# Nanobody substitutions against a Euryhalocaulis Hpt domain-containing protein

Target, the Hpt domain-containing protein: MDEDEARRSTEQAIALFRSRFIERCANDAEAVRAWRKGRLSDDQDIISRLHKLAGLAGTFGFPELGREAAGIEDALSDGDEVSDAAWDSFLTRVDDVVSGSEDPVQGNPGE

Starting nanobody binder, numbered sequentially: QVQLVESGGGLVRTGGSLRLSCAASGSNSPIILVKWYRQAPGLQREWIATIFLNGDAAYASSVEGRFTGSRENEETVYLYLNNLEPEDTAVYYCEVLIESDFSLYWGQGTQVTVSS

Predicted complex (target, then binder):
């Protein structure tokens, strides 16, 4: 397999699952909103969701979303407060990703 | 449910080789990708490789040319560590993305120690 075929195959694999990643983002945002309103009480579920989103976002072309998720995850895991501004920035970015207002960049499997 | 186990670590001398494995069980679903990380004492966790469903892999520059990932089957992935150096000493972790629930799973890690 030449290098162009391998690169194209990898890009196709990422694209195949990008819509699943975006669907997950939407579900995670819904859970975060419910948790912030006191409708969910499982703090570890929220931390786990943020961890998983942060681990995947760069691969699927959304590195800024990944950085925001990781920052909030780290703060929650340390028992620190997360500002309303940080939550609003994260949730707005998720909404932009879900609506297609933020386009993916080339995926980075390390980010 | 899904059980993730890293194995294959150990003590080797500089220039030696190891084969790490990352095995997921209990899923009944393919691994979409595996991400390998390592964390040395006192340092931040470092991404080192990603192996995709189609067998393609990407590597951090620090390990490219020395480490090779391969997919054994739908539940097991290997990472071959060659030409090891003392700075490769770390706990190595895999994270796997499982297709059925589109979720990452993380194991406890396997220790690699490279002596002079």
């Amino acid at each position: 397999m030449d290098e162009d075929e391998a690169r194209r195959s990898t890009e196709q694999a990422i694209a195949l699952f990008r819509s699943r990643f975006i669907e997950r983002c939407a579900n995670d945002a819904e859970a975060v909103r419910a948790w912030r309103k006191g409708r969910l009480s499982d703090d570890q579920d929220i931390i786990s969701r943020l961890h998983k989103l942060a681990g995947l976002a760069g691969t699927f072309g959304f590195p800024e979303l990944g950085r925001e998720a990781a920052g909030i995850e780290d703060a929650l895991s340390d028992g620190d407060e997360v500002s309303d501004a940080a939550w609003d920035s994260f949730l707005t970015r998720v909404d932009d990703v879900v609506s297609g207002s933020e386009d993916p960049v080339q995926g980075n499997p390390g980010e | 449910q899904v059980q993730l186990v890293e194995s294959g670590g150990g003590l080797v001398r500089t220039g030696g080789s190891l084969r790490l494995s990352c095995a997921a069980s209990g899923s009944n679903s393919p691994i979409i990708l595996v991400k390998w990380y390592r964390q040395a004492p006192g340092l931040q966790r470092e991404w080192i490789a990603t192996i995709f469903l189609n067998g393609d892999a990407a590597y951090a520059s620090s390990v490219e040319g020395r480490f090779t990932g391969s997919r054994e089957n739908e539940e097991t992935v290997y990472l071959y560590l060659n030409n090891l150096e003392p700075e490769d000493t770390a706990v190595y972790y895999c994270e796997v993305l499982i297709e059925s629930d589109f979720s990452l799973y993380w194991g406890q890690g396997t220790q690699v120690t490279v002596s002079s």

All structures here are modeled, so every binding effect is a prediction rather than a measurement.

## E99A

Problem: In the binder's CDR3, E99 rests against target F17, and its backbone hydrogen-bonds to target R20. Does E99A reduce predicted affinity?

Solution: Yes, it reduces it, and the starting design remains the baseline. No reliable pose emerges. Shortening the side chain may remove support against F17.

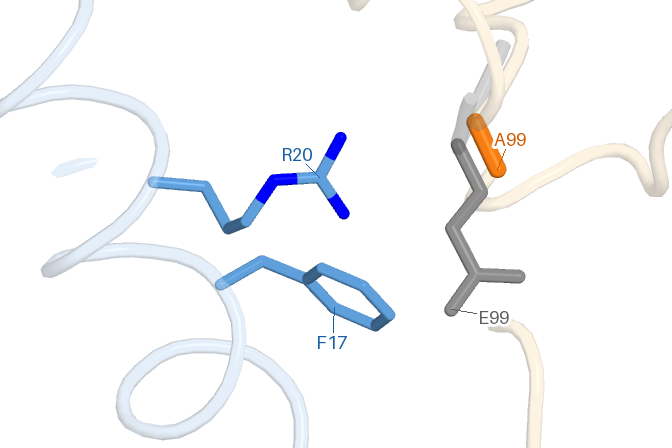
E99A beside target F17 and R20, with the old side chain gray, the new one orange and target residues blue. These views use one predicted model apiece and draw its polar contacts as dashes; a bond that most other predictions lack is treated as absent in the text.

## T50G + L53R + N54R + S103G

Problem: Binder T50, N54 and S103 hydrogen-bond to target P109's backbone, S9 and K52, respectively, while binder L53 contacts target F17. Is the predicted effect a gain, loss or wash?

Solution: A large loss, with placement uncertain. The glycines remove hydrogen-bonding hydroxyls and the arginines add bulk and charge, but their effects cannot be separated.

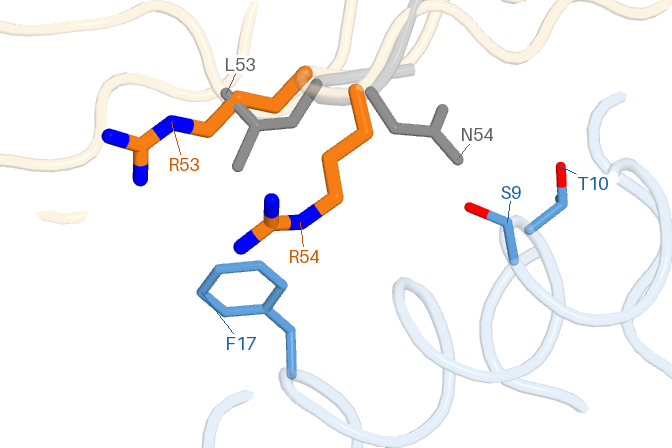
N54R and L53R overlaid on the baseline pose near target S9, T10 and F17.

## I32L + F52V + D56A + L104F

Problem: Binder I32 touches target F17, binder F52 meets target T10, I14 and P109, and binder D56 hydrogen-bonds to target T10. Binder L104 lies against target K52, G55 and L56. Is this variant predicted to be affinity-enhancing, affinity-reducing or affinity-neutral?

Solution: Affinity-enhancing, and all four substitutions enter the baseline. The pose shifts: L32 keeps target F17, V52 meets target A13, A56 contacts target T10, and F104 covers target L56 and T59.

Binder Y37 and A57 gain hydrogen bonds to target G110 and T10, respectively, while binder K35 loses its bonds to the target backbone. Smaller CDR2 side chains may let that loop settle against the T10 helix, though no substitution can be credited alone.

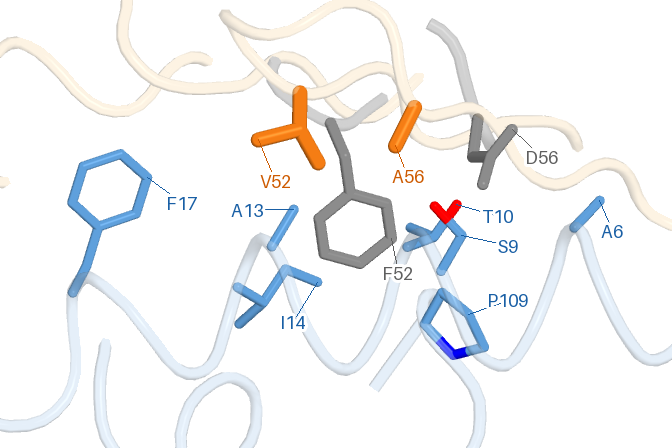
F52V and D56A near target T10, A13, I14 and P109.

## A56I + L97H + D101S + S103A

Problem: Binder A56 contacts target T10, and binder L97 grazes target L56 and F60. Binder D101 and S103 both hydrogen-bond to target R24 and meet target K52, D101 through a salt bridge. What is the predicted verdict?

Solution: Strongly detrimental, with no dependable pose. Losing the salt bridge or crowding T10 could contribute.

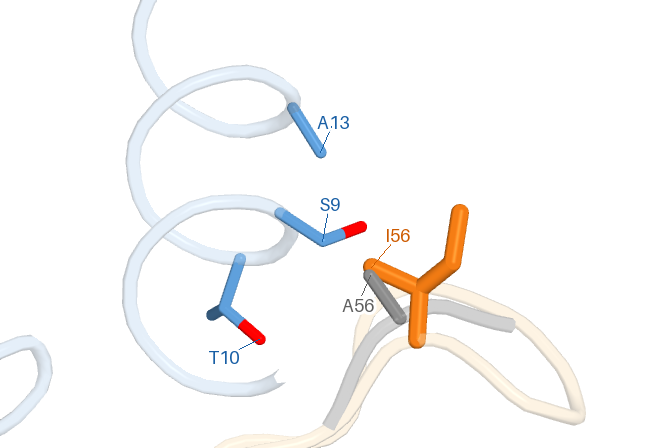
A56I overlaid on the baseline pose near target S9, T10 and A13.

## L97W

Problem: Binder L97, in CDR3, only brushes target L56 and F60. If the budget covers only predicted improvements, does L97W qualify?

Solution: It doesn't; predicted binding falls sharply, and the binder cannot be placed reliably. Tryptophan may be too large for the space leucine fills.

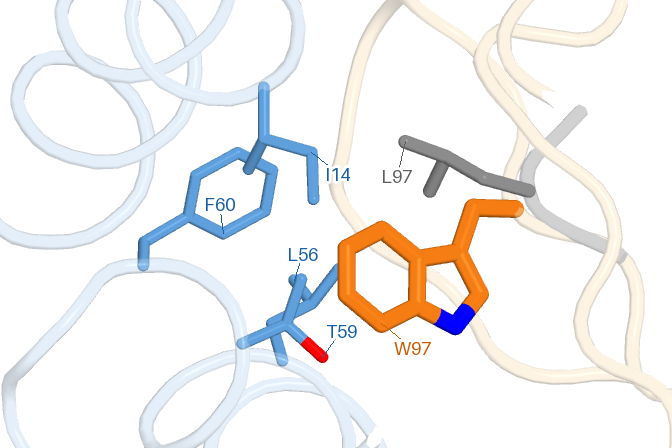
L97W overlaid on the baseline pose near target I14, L56, T59 and F60.

## T50A + A58G + F104L + Y105F

Problem: Binder T50 and A58 contact target T10 and P109, with T50 hydrogen-bonding to P109's backbone. Binder F104 covers target L56 and T59, and binder Y105 skims target K52. Does this variant reduce predicted affinity?

Solution: Yes, greatly, and its pose is unresolved. Every substitution trims a side chain, so the combined loss of packing and polar groups may be responsible.

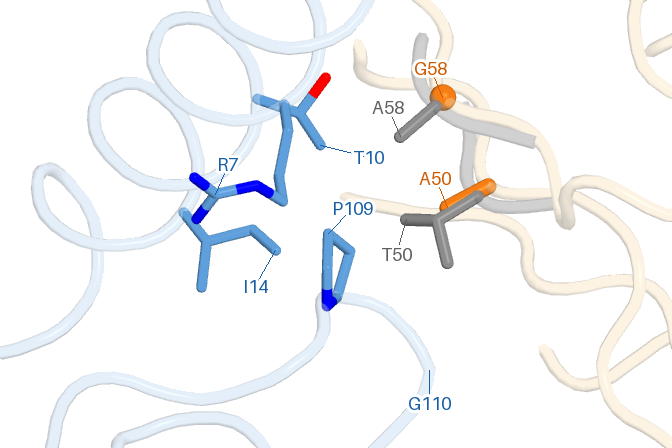
T50A and A58G overlaid on the baseline pose near target T10 and P109.

## A58V

Problem: Binder A58 sits against the target's helical T10 and loop residue P109. Is A58V a predicted gain, loss or wash?

Solution: A loss. Valine keeps these contacts and binder K35 regains its bond to target P109, but binder Y37 loses its bond to target G110. Branching near the backbone may disturb the fit.

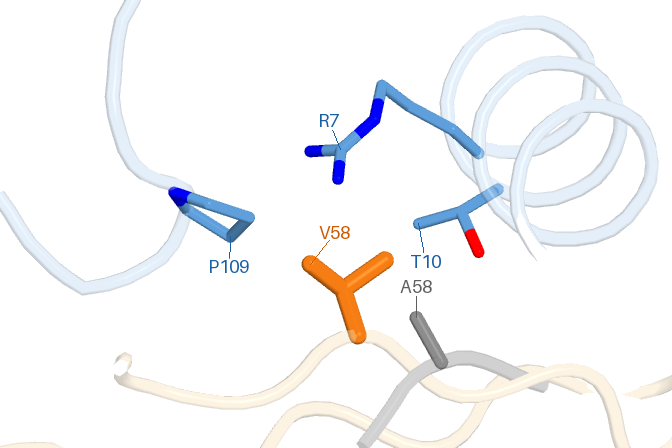
A58V beside target R7, T10 and P109.

## S103A

Problem: Binder S103 hydrogen-bonds to target R24 and leans on target K52. How would you categorise S103A's predicted effect on affinity?

Solution: Affinity-enhancing, so A103 joins the baseline. Alanine keeps the K52 contact without the R24 bond. A small nonpolar group may suit lysine's hydrocarbon stem. The earlier combination containing S103A therefore probably suffered from its other substitutions.

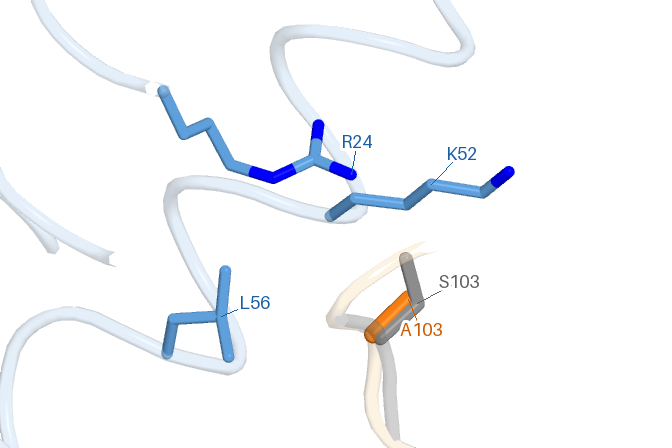
S103A beside target R24, K52 and L56.

## A57Y

Problem: Binder A57, in CDR2, hydrogen-bonds to target T10 through its backbone. What verdict do you predict for A57Y?

Solution: Detrimental. The bond survives, while binder E64 loses contact with target E3. These changes do not clearly explain the decline.

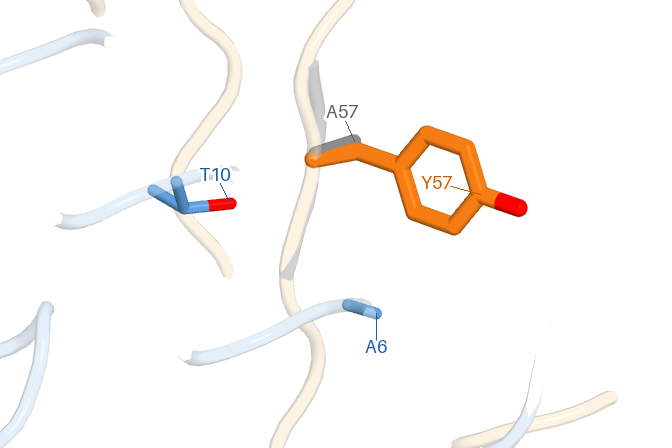
A57Y beside target A6 and T10.

## L53N + A58R + E99A + F104L

Problem: Binder L53 now has no steady partner. Binder A58 meets target T10 and P109, binder E99's backbone bonds to target R20, and binder F104 covers target L56 and T59. Does this variant qualify as a predicted improvement?

Solution: It doesn't; predicted binding drops steeply. N53 grazes target F17, A99 keeps its backbone bond, R58 meets target R7 and T10, and L104 touches target G55 and L56. Binder positions 50 and 58 lose target P109, and positions 35 and 104 lose packing against target T59. Loosening both regions may explain the drop.

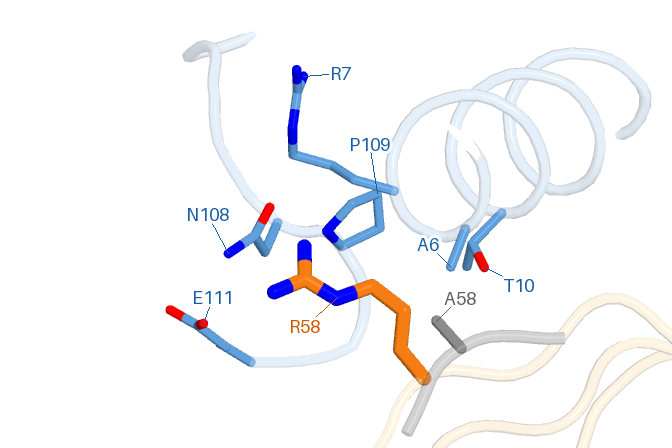
A58R near target R7, T10 and P109.

## L97T

Problem: Binder L97 still makes only glancing contact with target L56 and F60. Does L97T reduce predicted affinity?

Solution: Yes, severely, leaving no trustworthy pose. Since both larger tryptophan and smaller, polar threonine fare badly, leucine's shape may support CDR3 in a way its light contacts do not reveal.

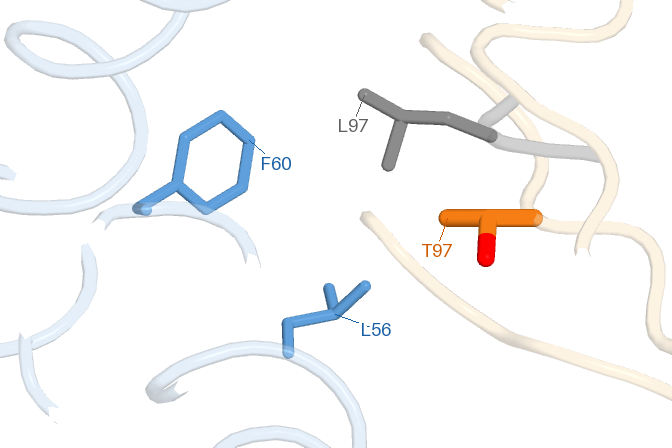
L97T beside target L56 and F60.

## A58M

Problem: Binder A58 touches target T10 and P109, and its backbone hydrogen-bonds to T10. Is A58M a predicted gain, loss or wash?

Solution: A wash, so alanine stays. Methionine keeps the packing and reaches target R7, but the backbone bond disappears and binder T50 loses target P109. Its flexible chain may fit better than valine, with gains and losses cancelling.

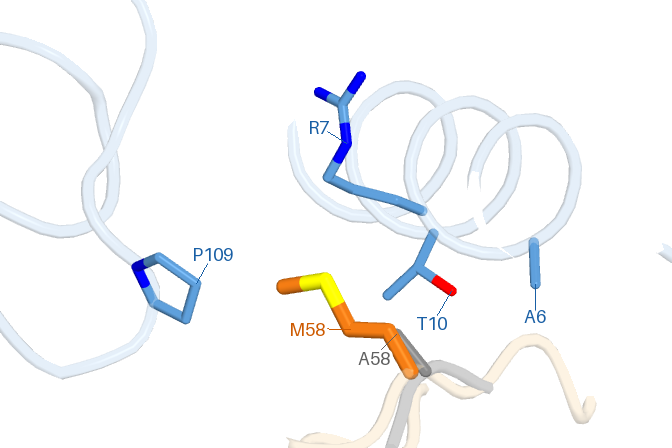
A58M beside target A6, R7, T10 and P109.

## L33P + K35R + A103V + F104P

Problem: In CDR1, binder L33 brushes target I14 and binder K35 hydrogen-bonds to target T59. Binder A103 contacts target K52, and binder F104 covers target L56 and T59. Which affinity category do you predict?

Solution: Strongly affinity-reducing, without a settled pose. The prolines may distort the binder's backbone, although the other substitutions could also contribute.

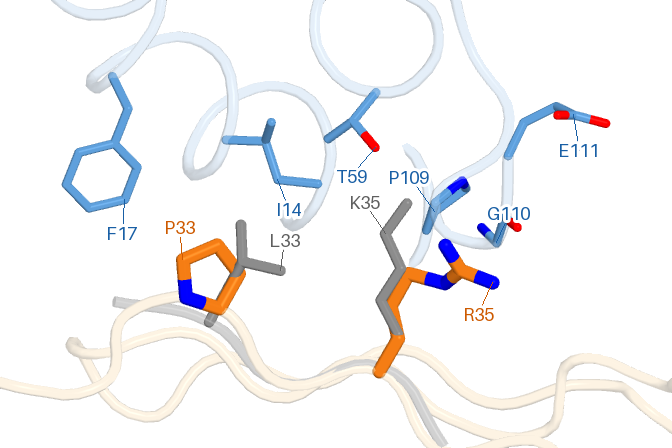
K35R and L33P overlaid on the baseline pose near target I14, F17, T59 and P109.

## F104R

Problem: The ring of binder F104 lies over target L56 and T59. What is the predicted verdict on F104R?

Solution: Highly detrimental, and placement becomes uncertain. A charged side chain probably suits this largely nonpolar helix surface poorly.

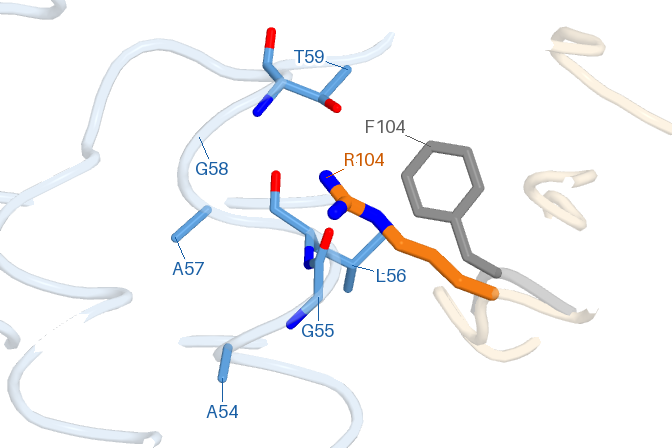
F104R overlaid on the baseline pose near target G55, L56 and T59.

## A103E

Problem: Binder A103 rests against the positively charged target K52. Would A103E earn a place in a budget reserved for predicted gains?

Solution: It wouldn't; predicted binding goes down. E103 forms a salt bridge with K52, but binder D101 loses its own, and binder T50 loses its bond to target P109. The new ion pair appears merely to displace an existing one.

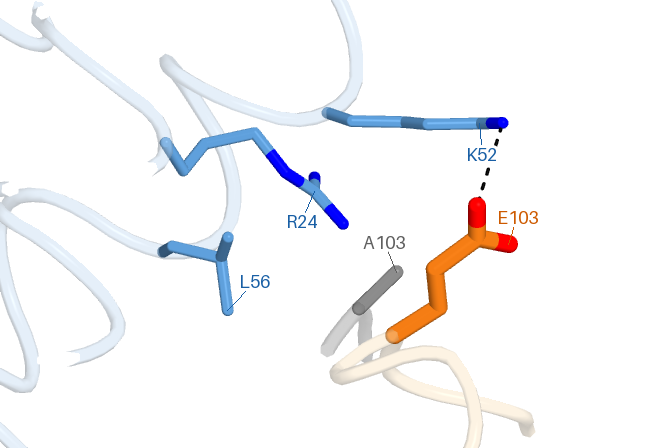
A103E beside target R24, K52 and L56.

## L32I + V52Y + E99G + Y105I

Problem: Binder L32 and V52 contact target F17 and A13, respectively. Binder E99's backbone bonds to target R20, and binder Y105 grazes target K52. Does this variant reduce predicted affinity?

Solution: Yes, substantially, with no convincing pose. Tyrosine may crowd A13 and glycine may loosen CDR3, but neither is tested alone.

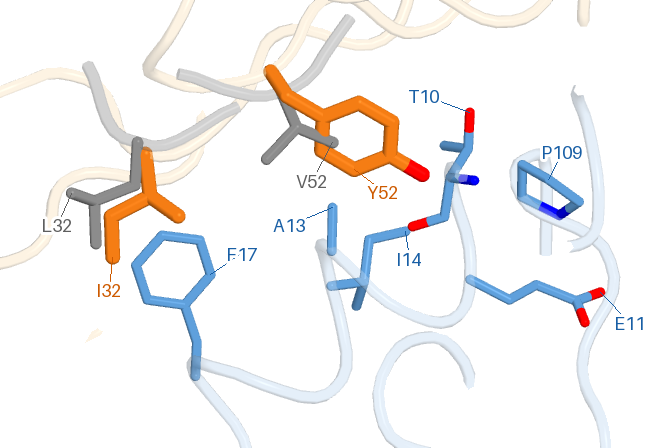
V52Y and L32I overlaid on the baseline pose near target A13, I14 and F17.

## What the predictions favor

The best design carries I32L + F52V + D56A + S103A + L104F. Its predicted binding is far better than the start's, with moderate confidence in the interface.

Final sequence: QVQLVESGGGLVRTGGSLRLSCAASGSNSPILLVKWYRQAPGLQREWIATIVLNGAAAYASSVEGRFTGSRENEETVYLYLNNLEPEDTAVYYCEVLIESDFAFYWGQGTQVTVSS

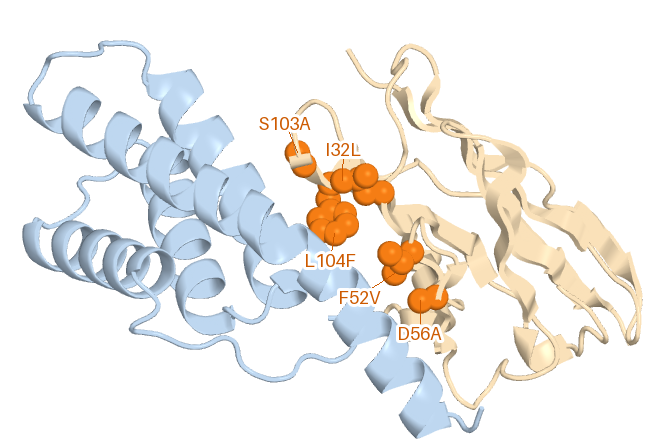
The final complex, with the target pale blue, the binder pale orange and changed side chains as orange spheres.

The predictions favor nonpolar cover for the target's helices. Binder F102, never varied, contacts target F17, R20, F21, L56 and F60, flanked by binder L32 at target F17 and binder F104 at target L56 and T59. Binder L97 is best retained despite its light contacts.

Near target T10 and A13, the favored design has compact CDR2 residues: V52, A56, A57 and A58, with methionine tolerated at 58. Binder W47 and T50 hold the target's P109 loop.

Its polar anchors include binder K35 with target T59, binder D101 with target K52, and CDR3 backbone bonds to target R20 and R24. The predictions favor keeping E99 and a small, nonpolar A103, while avoiding tyrosine at 57, valine at 58, a competing acid at 103 and arginine at 104.